# A Nanobody Against a Planctomycetota Flagellar Protein

An arginine, with a charged tip and a long stem that other side chains can lie against, sat on an early strand of the target, a flagellar protein from Planctomycetota. Every structure and outcome below came from computed models of the complex, not from measurement.

Target sequence: MIKLTRLGGEPFVLNAELIRYVEANPDTFITLTNGDRIVVQEKTDVVVDRVIEYHQRKNLLPPGFARPDTGEK

Starting nanobody: QVQLQESGGGLVQAGGSLRLSCAVSGSSVTDIYTGWYRQAPGKQREFVASINSRGELTYRDSVKGRFTISRDNAKNTVYLQMNSLKPEDTAVYYCNAVERSPYSPYNDYMYWGQGTQVTVSS

Predicted starting complex, target first:
């Protein structure tokens, strides 16, 4: 899950694995795997960085080795 | 389906004023995000000003204090009052709207007007 902000200012969380495209025109569009599109305030670079961080934290935890609130190892 | 009609563009001397209008149909201006964007030749389209469904206003820093966005709920119209115009404000100005799908809160519909030319001569 990654934290984002709607274009109108409302915060939300998104499952990063549902992202198909991230593009700017000029605001950032996130196209989901089901074809739905969300317009967010975060720049494309910020969204990409948060997705990378999500995958890094996810891949540091082996299946069955959950550590609450730390997210490392 | 939301439709947007811009008007009020034209040629104006530096220091002058223009008021752009964006007439909205197919949804209420109180239910949507409405924004003004501009694009000068050879540049990317850039944000100018917006008003969200709750009436909260946002401006690009370079237009703060010179431009005012407002809406008239009875006429279902959004305005951009542009004062103290400069040659660098020359661009095509676009009205934009974002509406949430009634079927999915995470599906946004985005709409654009055709644009209106603003030319500021020195």
């Amino acid at each position: 899950m990654i934290k984002l902000t709607r274009l109108g200012g409302e915060p939300f969380v998104l499952n990063a694995e549902l992202i198909r495209y991230v593009e700017a025109n000029p605001d950032t569009f996130i196209t989901l795997t089901n074809g739905d599109r969300i317009v967010v305030q975060e720049k494309t670079d910020v969204v990409v960085d948060r997705v990378i961080e999500y995958h890094q934290r996810k891949n540091l935890l082996p299946p069955g080795f959950a550590r609450p609130d730390t997210g490392e190892k | 389906q939301v439709q947007l009609q811009e008007s009020g563009g034209g040629l104006v001397q530096a220091g002058g004023s223009l008021r752009l209008s964006c007439a909205v149909s197919g949804s209420s201006v109180t239910d949507i995000y409405t924004g003004w964007y501009r694009q000068a030749p050879g540049k990317q389209r850039e944000f100018v000003a917006s008003i969200n469904s709750r009436g909260e206003l946002t401006y690009r820093d370079s237009v703060k204090g010179r431009f005012t966005i407002s809406r008239d709920n009875a006429k279902n119209t959004v305005y951009l009052q542009m004062n103290s115009l400069k040659p660098e404000d020359t661009a095509v100005y676009y009205c934009n709207a974002v509406e949430r799908s009634p079927y999915s809160p995470y599906n946004d519909y985005m709409y654009w007007g055709q644009g209106t030319q603003v030319t500021v001569s020195s």

Residues were numbered sequentially along each chain, without an antibody scheme, and all changes were made in the nanobody. The starting design had no reliably predicted placement on the target.

## CDR3 and its neighbours around target R6

The first round made Y106W in CDR3, and its predicted consequence was stronger binding. Where the tyrosine design had found no settled position, W106 lay against target R6, F12 and I38. The broad indole probably suited this patch of arginine stem and hydrophobic side chains. The variant became the current lead.

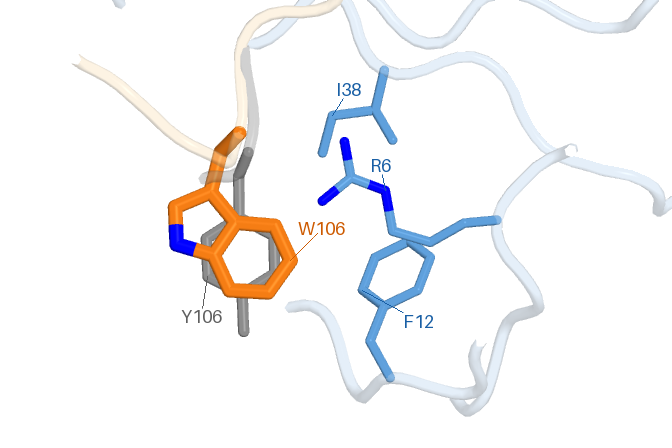
Y106W beside target R6, F12 and I38, with the old side chain gray, the new one orange and target residues blue. In every panel, a dashed line is a polar contact in that particular model; only those that persist from model to model count as bonds in the text.

With N52S+V98I, the modelled interaction suffered badly, and the nanobody lost its defined placement. N52 in CDR2 had rested on target G8 and hydrogen-bonded to its backbone, while V98 in CDR3 had grazed target L7. Serine may have been too short for that bond, but neither change was tested alone.

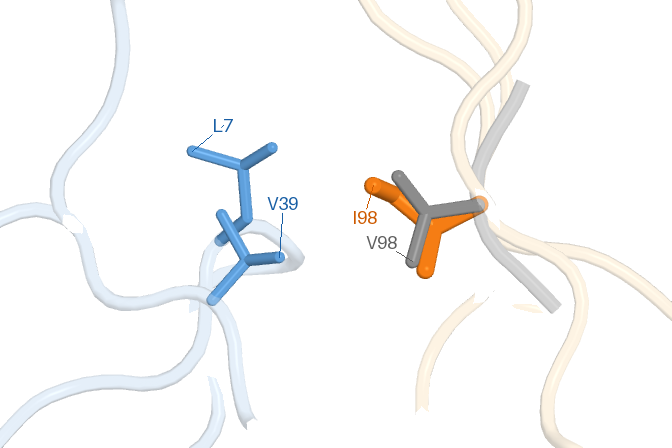
V98I near target L7 and V39.

The thing to know about N52D+W106Y is that it sharply weakened predicted binding. No dependable complex emerged. The pair restored the starting tyrosine and replaced the amide bonded to target G8 with a carboxylate, which normally cannot donate a hydrogen bond. Either could have been responsible.

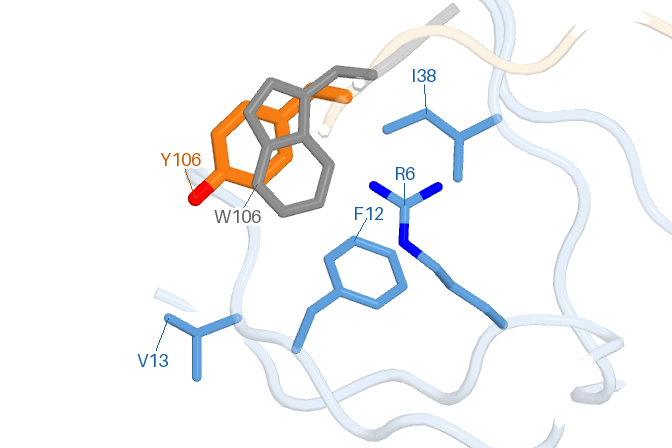
W106Y near target R6, F12, V13 and I38.

The predicted consequence of R100Y in CDR3 was much weaker binding, with no trustworthy placement. Binder R100 had formed a salt bridge with target E10 and lain against target R6 despite their like charges. A neutral ring could not keep that bridge, a likely reason for the loss.

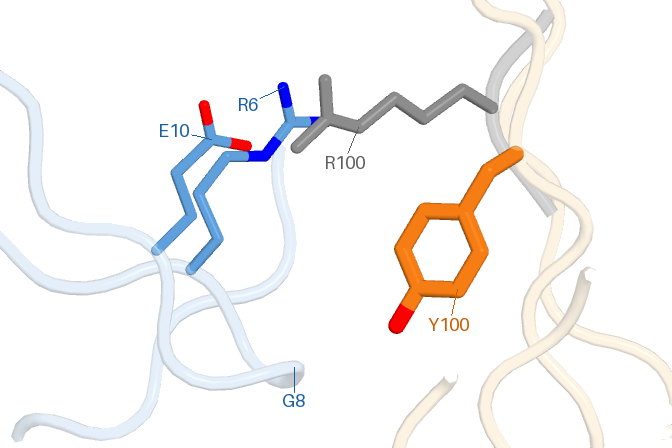
R100Y laid onto the earlier design's pose, with target R6, G8 and E10.

The modelled interaction with the R100K variant was essentially unaffected. Lysine kept both the bridge to target E10 and the packing on target R6, suggesting that a long, positive side chain was what mattered. The current lead retained arginine.

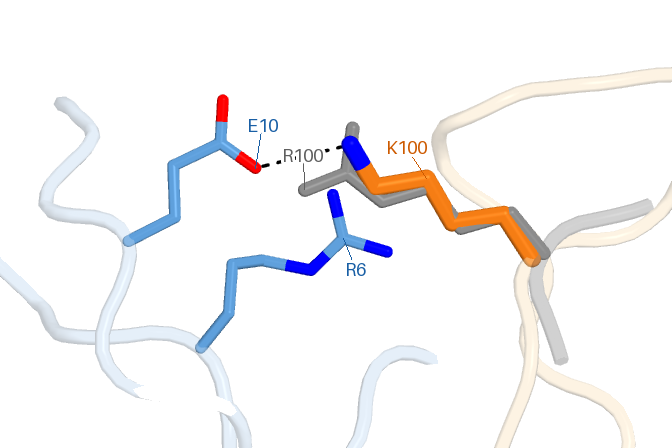
R100K with target R6 and E10.

Y33W+R100E greatly weakened the predicted interaction and left the placement unresolved. Y33 in CDR1 had lain against target L7. Glutamate at binder position 100 would be expected to repel target E10, although the bulkier tryptophan could also have contributed.

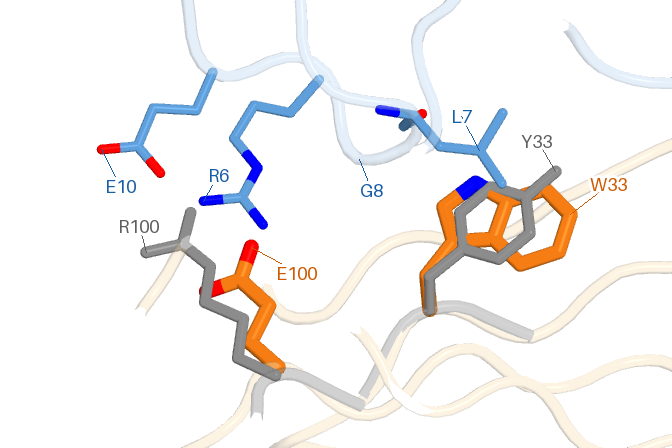
Y33W+R100E laid onto the earlier design's pose, with target R6, L7, G8 and E10.

## The target strand from G35 to V39

The next round made M110W in CDR3, and predicted binding fell steeply. Methionine had nestled against target F29 and V39, whereas the tryptophan variant could not be placed with confidence. The rigid double ring may have been the wrong shape for that space.

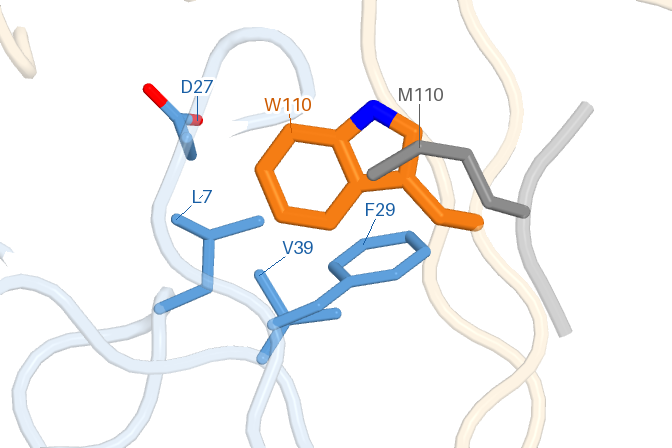
M110W near target L7, D27, F29 and V39.

The computed interaction also suffered heavily with S104T in CDR3, which gave no settled complex. Serine had hydrogen-bonded to target D36. Threonine kept a hydroxyl, so its branch close to the backbone may have disturbed the loop.

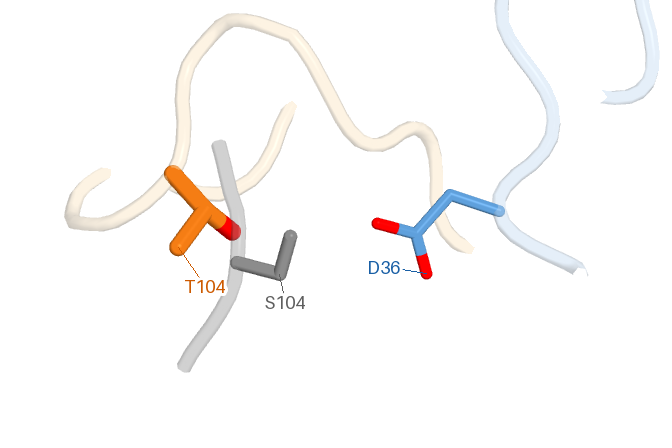
S104T beside target D36.

S53R+N107H strengthened the predicted interaction and became the current lead. Position 53 in CDR2 had no persistent target contact before or after. In CDR3, H107 lay on target D36 and hydrogen-bonded to the backbone of target R37, just as asparagine had. These contacts did not explain the gain, and neither change could be credited alone.

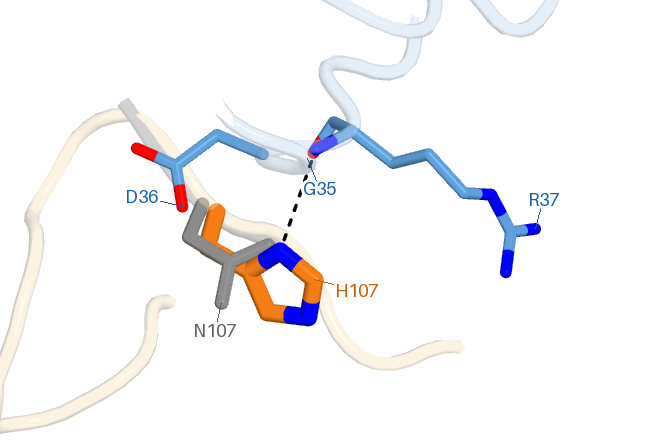
N107H with target G35, D36 and R37.

The predicted consequence of S104N+W106F was weaker binding. N104 kept the hydrogen bond to target D36, and binder H107 gained one to the same residue. However, F106 reached only target F12 and I38. Losing the ring's contact with target R6 was a plausible cause, though N104 may have shared the blame.

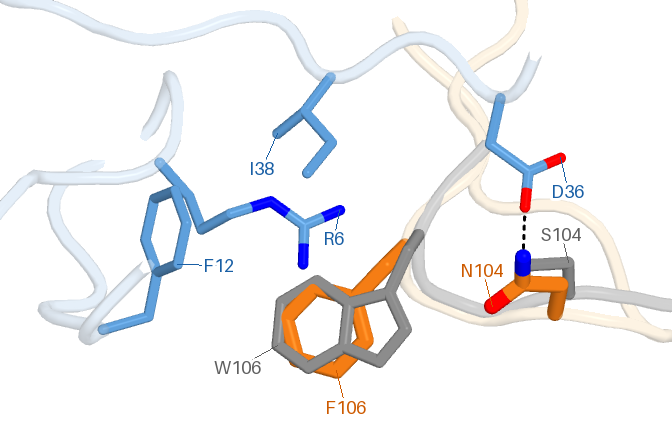
S104N+W106F with target R6, F12, D36 and I38.

## The target loop at L7 and G8

The modelled interaction with the Y33V+N52V variant suffered. Binder Y33 by then covered target L7 and G8, but valine reached only L7. V52 still touched target G8, yet had no polar group to bond to its backbone. Elsewhere, binder V98 settled against target L7 while binder R100 lost its packing on target R6. The weaker hold on G8 may have been the main cost.

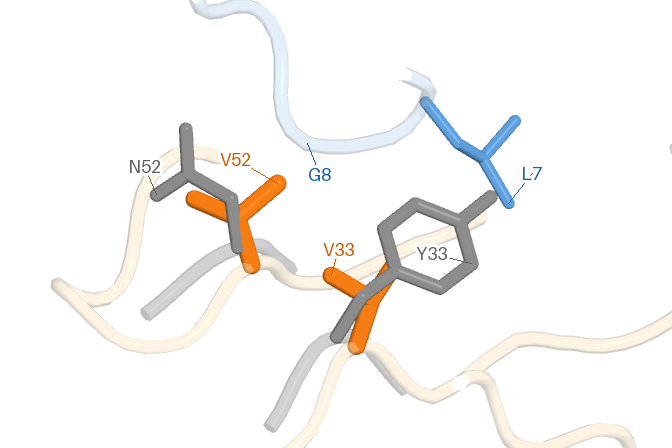
Y33V+N52V with target L7 and G8.

## CDR3 and CDR1 across the strands and loops

The thing to know about W106Y+H107I is that it severely weakened predicted binding, leaving no credible placement. It removed the indole from target R6, F12 and I38, and the histidine from target D36 and R37. Every design with Y106 had failed to settle, although a greasy isoleucine beside an aspartate could also have hurt.

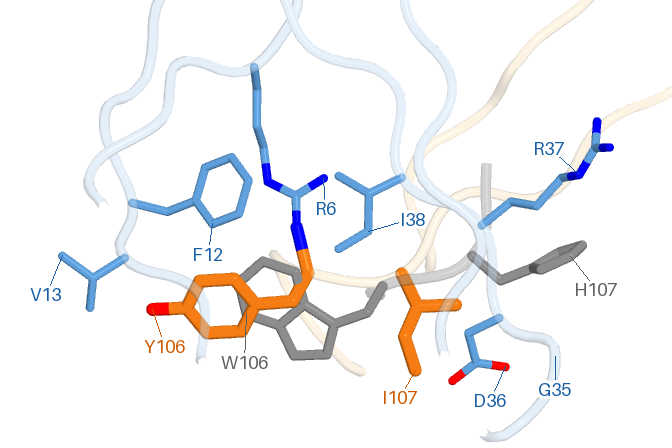
W106Y+H107I near target R6, F12, D36, R37 and I38.

Y33H+V98L roughly preserved predicted binding. Histidine covered target L7 and G8 as tyrosine had, suggesting that another flat ring could serve. Leucine packed against target L7 and V39, where valine had only brushed L7. The added contact brought no net gain, and the current lead stood.

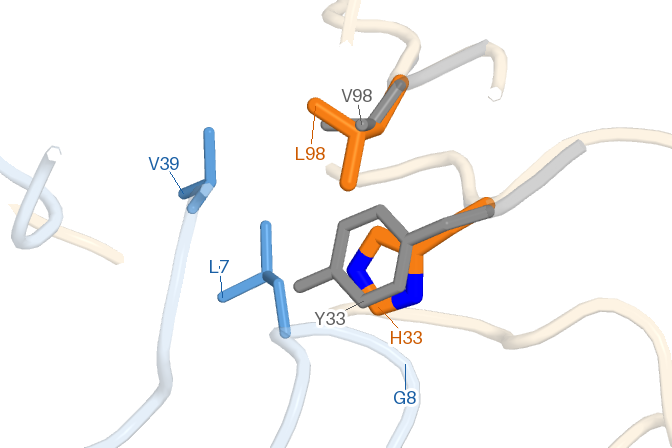
Y33H+V98L with target L7, G8 and V39.

The modelled interaction benefited from M110Y. Tyrosine kept methionine's contacts with target F29 and V39, extended to target P26 and D27, and hydrogen-bonded to D27. A single ring tipped with a hydroxyl seemed to suit this partly greasy, partly acidic spot in a way tryptophan had not. The variant became the current lead.

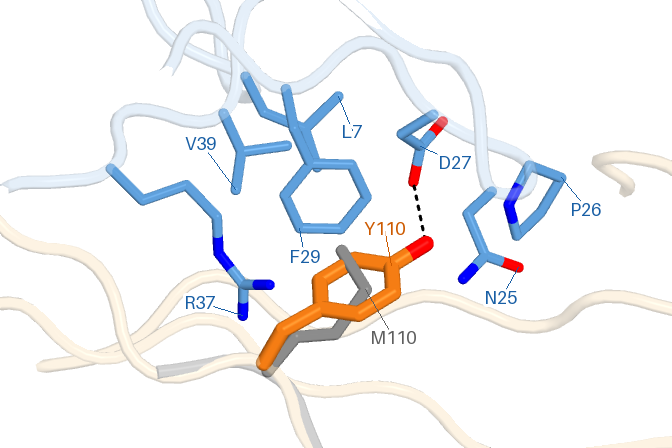
M110Y with target P26, D27, F29 and V39.

S104Y weakened the predicted interaction. Tyrosine kept the hydrogen bond to target D36 and also packed against it, while binder H107 gained a bond to D36. The contacts did not account for the decline, but together with the threonine and asparagine variants, it suggested that this position preferred a small side chain.

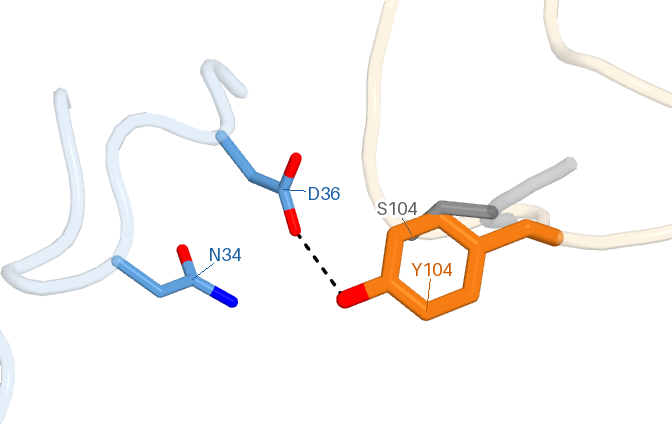
S104Y with target N34 and D36.

The predicted consequence of D108L in CDR3 was far weaker binding and an undetermined placement. Aspartate had formed a salt bridge with target R6, paired backbone to backbone with target R37, and both touched target V39 and hydrogen-bonded to its backbone. Leucine could offer neither charge nor side-chain hydrogen bonds, which probably undid this anchor.

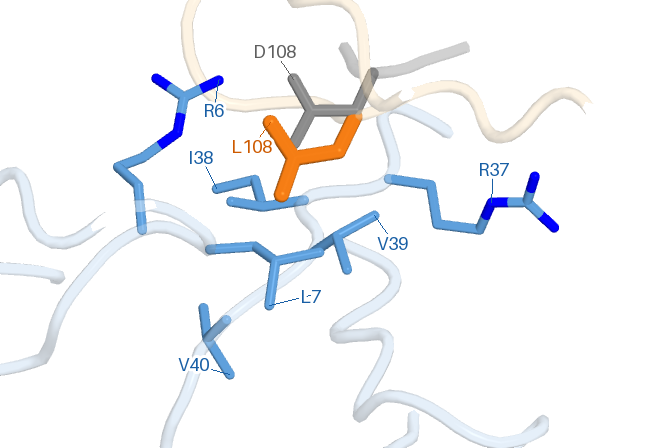
D108L laid onto the earlier design's pose, with target R6, R37, I38 and V39.

The computed interaction suffered greatly with W106D. Aspartate only skimmed target R6, L32, D36, R37 and I38, contact with target F12 vanished, and binder Y110 came away from target P26. Despite the nearby arginine, this patch appeared to need broad packing more than an opposite charge.

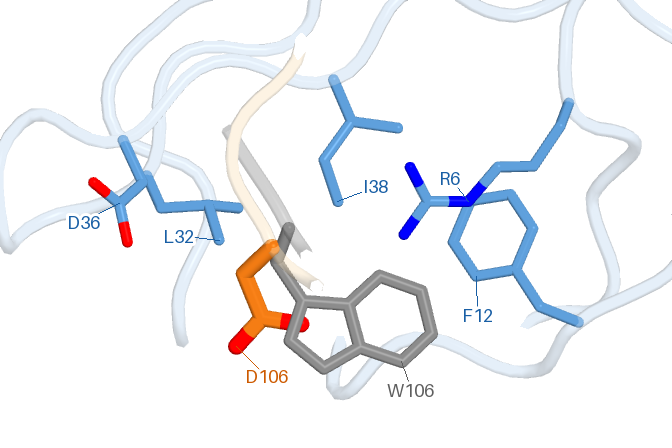
W106D with target R6, F12, L32, D36 and I38.

## CDR2 beside target G8 and E10

N52T weakened the predicted interaction. Threonine stayed against target G8 but lost the hydrogen bond to its backbone, and a new contact between binder framework R45 and target P26 did not compensate. As a lone change, it supported the inference that asparagine's amide mattered here.

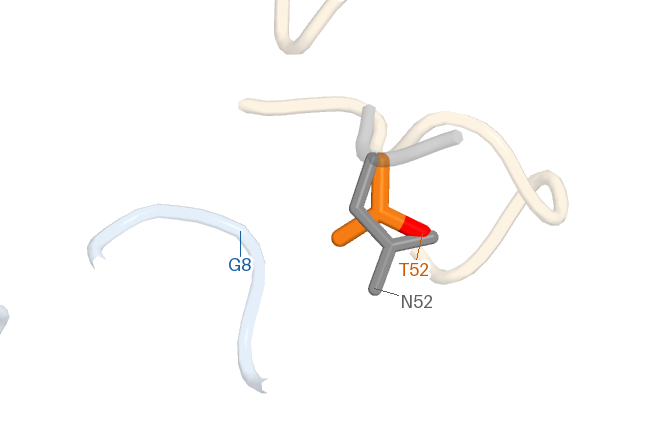
N52T beside target G8.

The predicted consequence of R53Y was weaker binding. In the current lead, binder R53 formed a salt bridge with target E10, a contact not evident when it was introduced. Tyrosine made only glancing contact with E10, so the lost charge pairing was the likely cause.

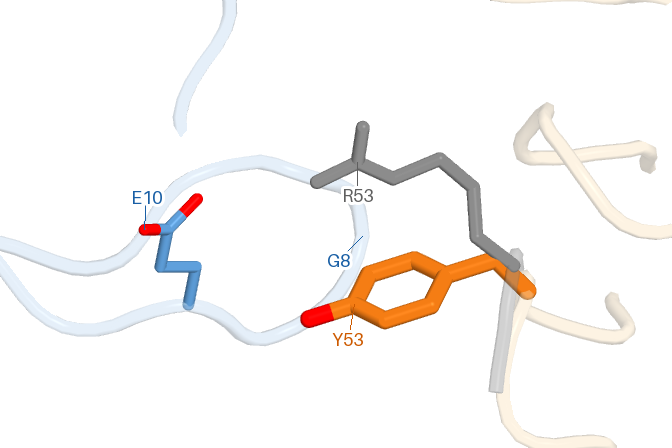
R53Y with target G8 and E10.

## The whole interface

The best design carried S53R+Y106W+N107H+M110Y. It had a confidently modelled interface and was predicted to bind far better than the start.

Final nanobody: QVQLQESGGGLVQAGGSLRLSCAVSGSSVTDIYTGWYRQAPGKQREFVASINRRGELTYRDSVKGRFTISRDNAKNTVYLQMNSLKPEDTAVYYCNAVERSPYSPWHDYYYWGQGTQVTVSS

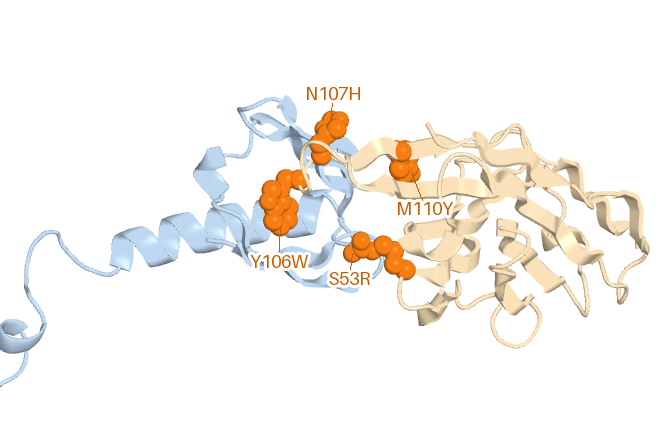
The final complex, with the target pale blue, the binder pale orange and side chains that differ from the start as orange spheres.

The predictions favored a binder that surrounded target R6, with W106 spanning it and target F12 and I38, D108 pairing with its charge, and the P105 backbone hydrogen-bonding to it. Binder H107 and D108 also held the target backbone at R37 and V39, while a small S104 bonded to target D36.

Target E10 called for positive side chains: arginine at binder position 53, and arginine or lysine at 100. The target's L7 and G8 loop was best served by a flat ring at binder position 33 and asparagine at 52. Tyrosine at 110 joined target F29 and V39 to the P26 and D27 loop, where binder framework Y37 and W112 added contact.

The models argued against smaller rings or aspartate at binder position 106, loss of charge at 53, 100 or 108, branching or bulk at 104, tryptophan at 110, and side chains at 52 that gave up the hydrogen bond to target G8.